# Redesigning a minibinder for a thioredoxin-like fold protein

The target is a bacterial thioredoxin-like fold domain-containing protein.

Target sequence: MIDMLFITVPNCAQCAKAKHVIEKVQPDFPELKVEYIDVTVHPEILQQYRVLSAPGIVLNGKLEYTGGLEEDAFRERLRQLSGA

Starting binder: SEEEIEEALIEAGEELLNNPGNQEVANRVAAKLKKFEALKDMDPGDIIIAALRYALKKREEES

This is the structural model for those sequences.
């Protein structure tokens, strides 16, 4: 089980690009569960995670990426988390 | 000045906290904050995050 929190903001080009990466990768990792959290709706999330640049990418409770998401690095990380 | 920027961020963050999920408010406050030279190169989303963080920090100091 890989739980992902996608911490997003409105009008965020890097968030849109990261979402496209997730949509492309997710079919190869059916164990990946994604939840989207908009900071303007749930600002308390910023008290839990130190997100300084959108998007914030939390994997299994750990903030792994901010400001973007790279496909090759993401696939490698998901492979590591799946193989455990 | 840095003090003016901090005050503007807190004010913007408070408006965002008082209008949760309001995209129109978010767009307006980000555009206003980008008029500061120190903030003009930031993505609007990162400006929104900064504003929320400053307002939340201020609220914690006053609680």
């Amino acid at each position: 089980m890989i739980d992902m929190l996608f911490i997003t903001v409105p009008n965020c080009a890097q968030c849109a690009k990261a979402k496209h990466v997730i949509e492309k990768v997710q079919p190869d990792f059916p164990e990946l569960k994604v939840e989207y959290i908009d900071v303007t709706v749930h600002p308390e999330i910023l008290q839990q995670y130190r997100v300084l640049s959108a998007p914030g990418i939390v994997l299994n409770g750990k903030l792994e990426y901010t400001g973007g998401l790279e496909e090759d690095a993401f696939r490698e990380r998901l492979r590591q988390l799946s193989g455990a | 000045s840095e003090e003016e920027i901090e005050e503007a961020l807190i004010e913007a963050g408070e408006e965002l906290l008082n209008n949760p999920g309001n995209q129109e408010v978010a767009n307006r406050v980000a555009a206003k904050l980008k008029k500061f030279e120190a903030l003009k190169d930031m993505d609007p989303g990162d400006i929104i995050i900064a504003a929320l963080r400053y307002a939340l920090k201020k609220r914690e100091e006053e609680s």

All structures and binding outcomes here are computed predictions, not measurements.

## Round 1: I49→V

Binder I49, in helix 3, touches target V9, V51, L52, S53 and A54. Shortening it to valine reduces predicted binding, so the starting design remains the incumbent. Valine reaches only target L52 and A54, and probably underfills this largely hydrophobic patch.

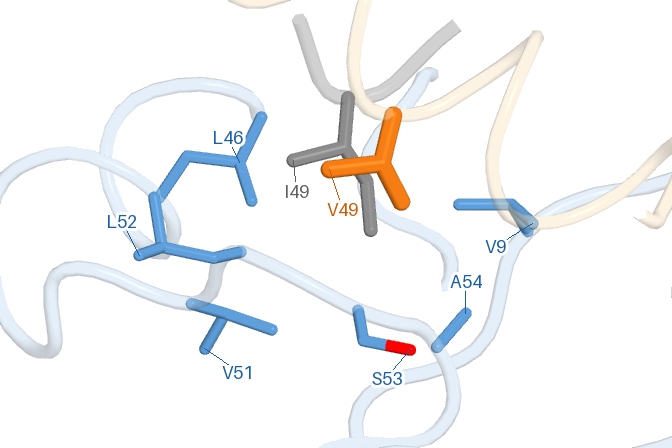
I49→V among target V9, V51, L52 and A54, with the old side chain gray, the new one orange and target residues blue. These views use one predicted model apiece and draw its polar contacts as dashes; a bond that most other predictions lack is treated as absent in the text.

## Round 2: G45→I

Isoleucine replaces binder G45, a helix 3 residue that just grazes target V9. The variant is predicted to bind far more weakly. Isoleucine meets target V9, C12 and A54, but binder D46 loses its hydrogen bond to the A54 backbone. The added bulk may displace its neighbor.

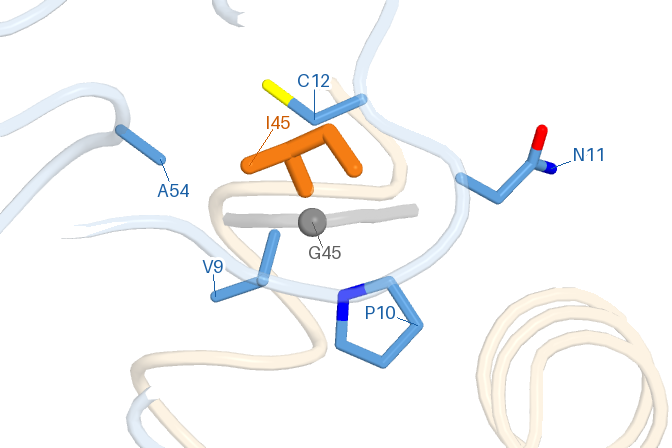
G45→I beside target V9, C12 and A54.

## Round 3: I49→Y

Binder I49, against target V9 and V51 through A54, now becomes tyrosine. Predicted binding is greatly reduced. Tyrosine reaches target V39 and L46 and hydrogen-bonds to the I7 backbone, but leaves L52. Despite these additions, the rigid ring probably fits less well than a compact, branched chain.

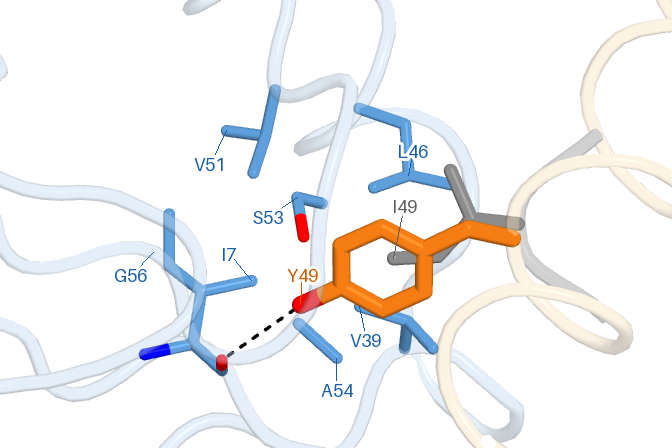
I49→Y among target I7, V39, L46 and V51.

## Round 4: D46→N

Binder D46, in helix 3, rests on target S53 and hydrogen-bonds to both S53 and the A54 backbone. With asparagine here, predicted binding is improved, and the variant becomes the incumbent. Of those contacts, only the S53 hydrogen bond goes, while binder I48 takes over from I49 against target V9. A neutral amide may cost less to bury than a charged carboxylate.

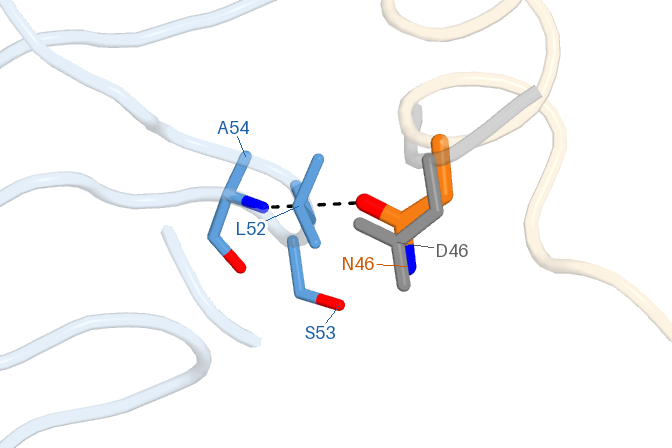
D46→N beside target L52, S53 and A54.

## Round 5: L52→F

Phenylalanine replaces binder L52, which extends from helix 3 to target V39, P43 and L46. The design is predicted to bind more weakly than the incumbent. The ring keeps those partners and adds target T40, but binder I48 loses target V9, suggesting that the larger group disturbs the seating of the helix.

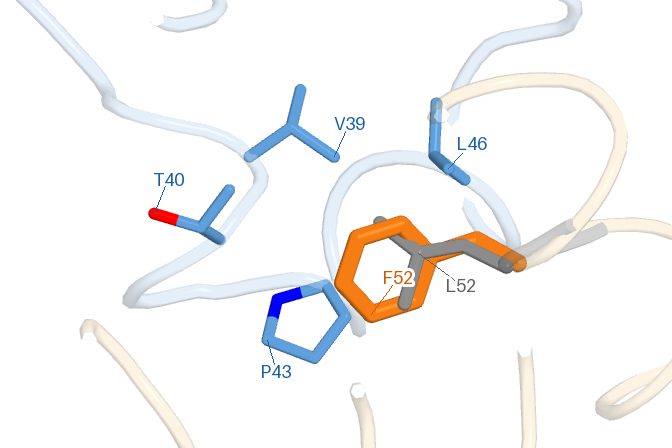
L52→F against target V39, T40, P43 and L46.

## Round 6: E61→A

Binder E61, late in helix 3, has no lasting contact with the target. Trimming it to alanine leaves predicted binding essentially unchanged, and the change is not kept. Alanine also finds no partner, so the position appears to lie outside the interface.

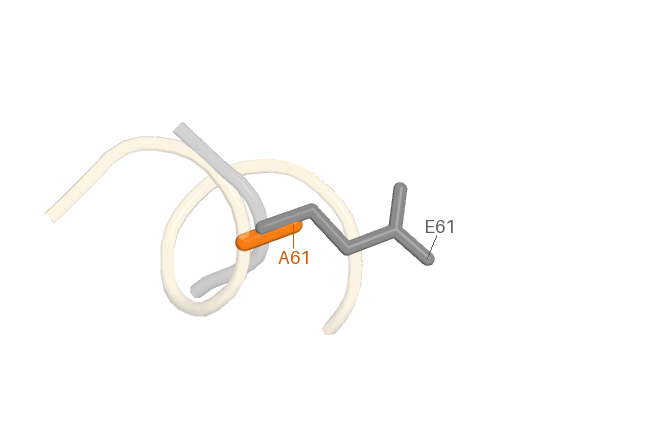
E61→A, with no target residue near enough to draw.

## Round 7: L17→V

In helix 1, binder L17 leans on target P43. Changing it to valine reduces predicted binding. Valine still touches P43, so the contacts alone do not explain the loss; leucine may match the proline ring better, and it generally suits helices better too.

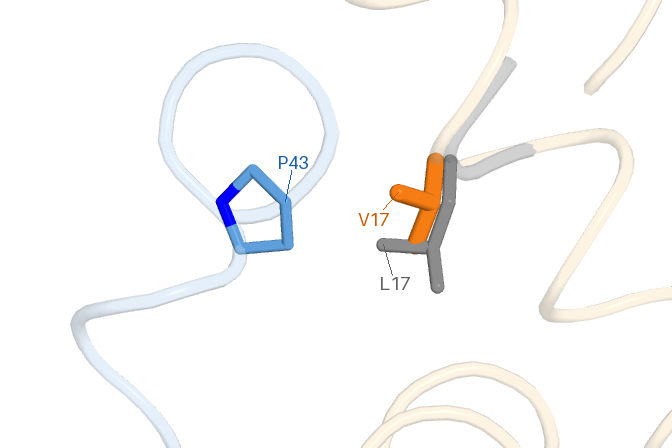
L17→V next to target P43.

## Round 8: N27→M

Binder N27, in helix 2, hydrogen-bonds to target N11. With methionine in its place, the design is predicted to bind more weakly. Methionine lies against N11 without that bond, while binder I49 loses target V51 and binder L52 loses target L46. The cost may come from a wider shift in the fit.

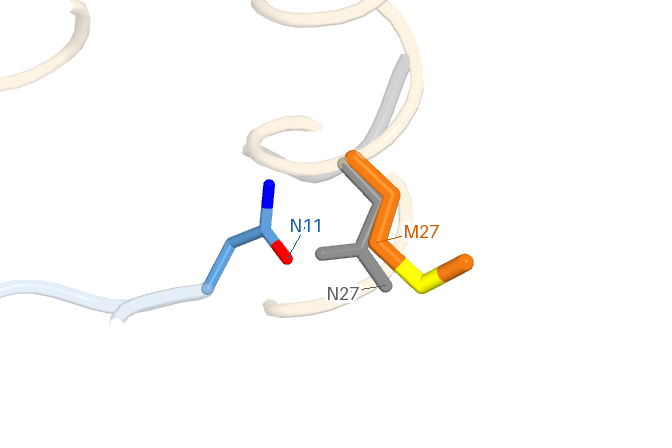
N27→M beside target N11, with the old binder laid onto the new pose.

## Round 9: N46→L

Leucine replaces binder N46, which touches target S53 and hydrogen-bonds to the A54 backbone. Predicted binding falls steeply. Leucine retains the S53 contact, but its side chain cannot form hydrogen bonds. Because the two residues are similar in size, the missing polar link to A54 is the likely cause.

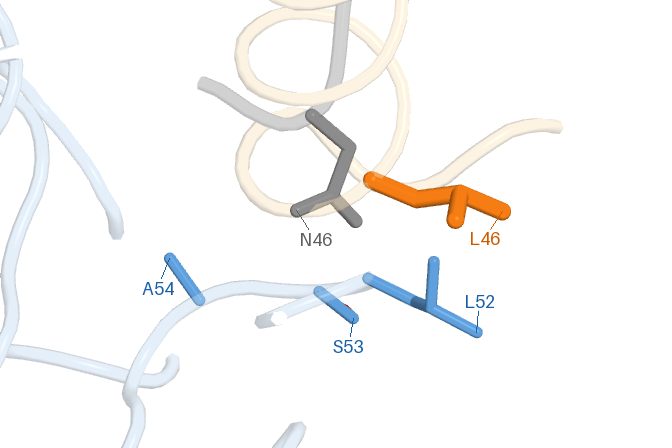
N46→L beside target L52, S53 and A54.

## Round 10: N27→I

Binder N27, the hydrogen-bond partner of target N11, next becomes isoleucine. Predicted binding is about the same, and the incumbent keeps asparagine. Like methionine, isoleucine trades the bond for simple packing, so that bond seems dispensable. This time binder I49 stays on target V51, which may account for the difference.

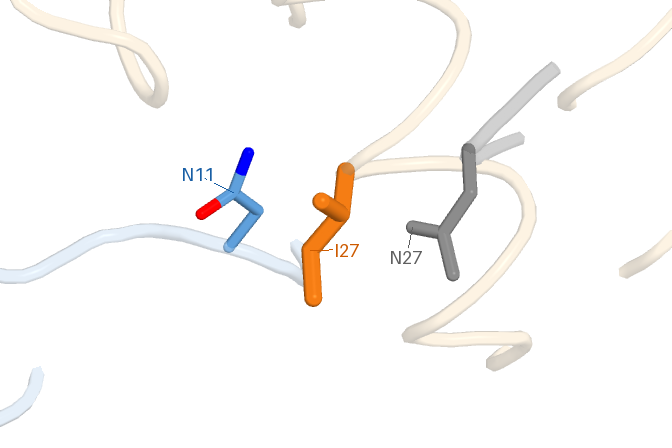
N27→I next to target N11.

## Round 11: L56→K

Binder L56, in helix 3, lies against target Q47. A lysine here greatly reduces predicted binding. It touches target P43 as well as Q47, while binder I48 loses target V9. Placing a charge against the nonpolar proline probably carries a desolvation cost, with no salt bridge to repay it.

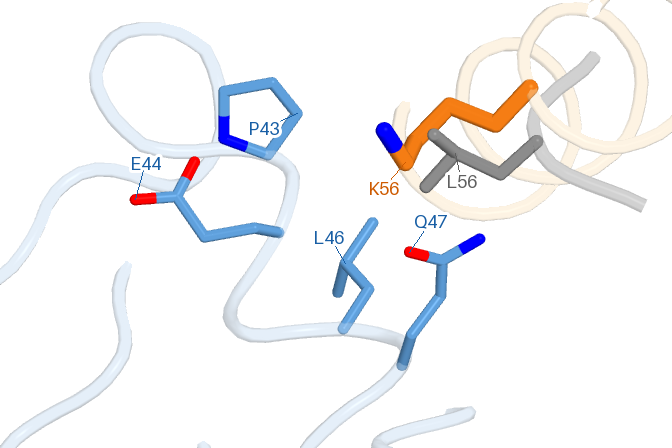
L56→K near target P43, E44, L46 and Q47.

## Round 12: R53→Q

Glutamine replaces binder R53, a helix 3 residue that touches target L52 and sits near the similarly charged target R50. Predicted binding is reduced. Glutamine removes the charge pairing, meets target L46 and hydrogen-bonds to the V51 backbone, but gives up target L52. Arginine's long chain against that leucine may be worth more than these gains.

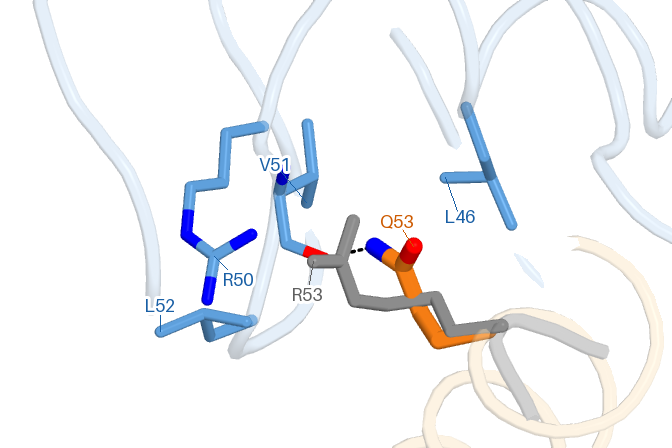
R53→Q among target L46, R50, V51 and L52.

## Round 13: L17→Y

Binder L17, resting on target P43, is enlarged to tyrosine. This variant is predicted to bind much more weakly. The P43 contact persists, leaving no clear explanation. Since both smaller and larger replacements do worse, leucine's particular shape probably matters.

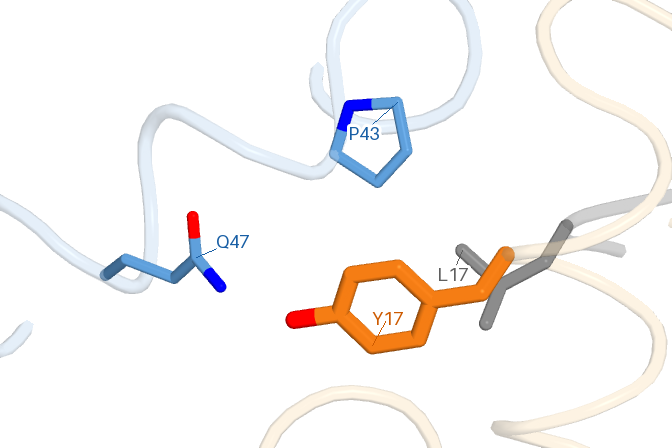
L17→Y near target P43 and Q47.

## Round 14: N18→K

Binder N18, in helix 1, has no consistent target partner. With lysine here, predicted binding holds roughly level, and the incumbent stands. Although binder R53 gains a contact with target L46, the lysine itself makes no steady one and probably faces solvent.

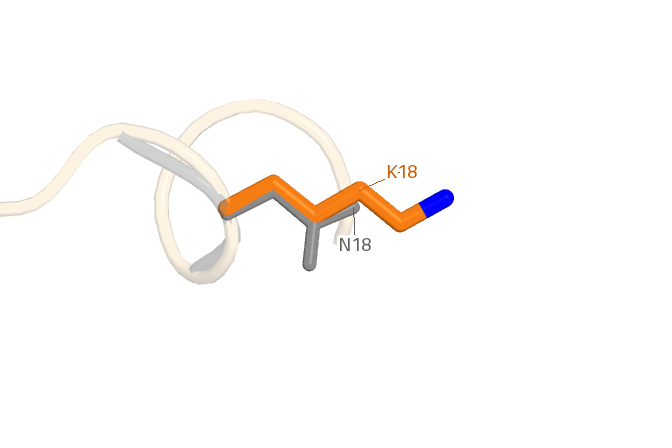
N18→K, with no target residue within drawing range.

## Round 15: L52→K

Lysine takes the place of binder L52, which touches target V39, P43 and L46. Predicted binding is sharply reduced. No reliable bound arrangement emerges, so new contacts cannot be assigned. A charged group is probably poorly tolerated among these nonpolar residues.

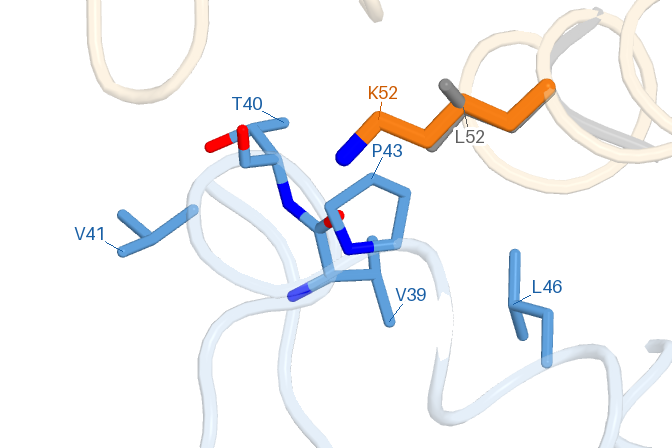
L52→K near target V39, P43 and L46, with the variant laid onto the earlier design's pose.

## Round 16: A26→I

Binder A26, in helix 2, makes no steady contact with the target. With isoleucine here, the design is predicted to bind more tightly, and the change joins D46→N in the incumbent. The longer side chain reaches target T40 with no contact lost elsewhere, apparently filling spare room.

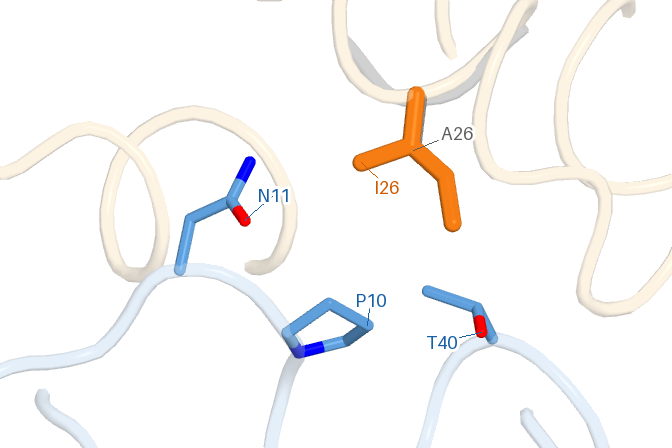
A26→I near target P10, N11 and T40.

## Round 17: I49→M

In the incumbent, binder I49 touches target V51, L52 and A54. Exchanging it for methionine reduces predicted binding. Methionine adds target V9, V39 and L46 but loses L52. Together with valine and tyrosine, this suggests that isoleucine's size and shape count for more than reach.

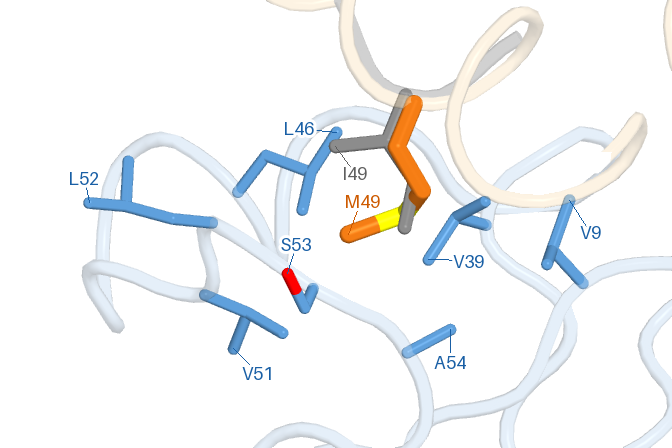
I49→M among target V9, V39, L46, V51, L52 and A54.

## The resulting design: D46→N/A26→I

The best design carries D46→N/A26→I. It is predicted to bind far more tightly than the start, and its interface is modelled with confidence.

Final binder: SEEEIEEALIEAGEELLNNPGNQEVINRVAAKLKKFEALKDMDPGNIIIAALRYALKKREEES

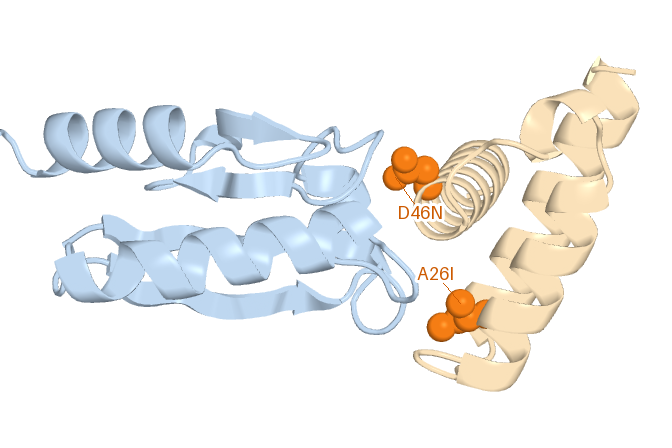
The final complex, with the target pale blue, the binder pale orange and the D46→N/A26→I side chains as orange spheres.

## What this target wants from a binder

The predictions favor medium-sized aliphatic side chains at the core of the interface, mostly on helix 3. Binder I49 covers target V51, L52 and A54; binder L52 covers target V39 and L46; and binder L17 and L56 meet target P43. Isoleucine at binder position 26 extends this packing to target T40.

At binder position 46, they favor a neutral amide that hydrogen-bonds to the target A54 backbone. Binder R53 is preferred to glutamine despite the nearby positive charge, while position 27 accepts asparagine or isoleucine more readily than methionine. Binder G21, Q23 and E60 hydrogen-bond to target T40, N11 and Q47, respectively, and binder I48 touches target V9, although no round changes these four positions.

The predictions argue against bulk at binder position 45, lysine at 52 or 56, aromatic rings at 17, 49 or 52, valine at 17 or 49, and methionine at 49. Extra contacts alone are a poor guide: added size appears to help where there is room and the existing fit is preserved.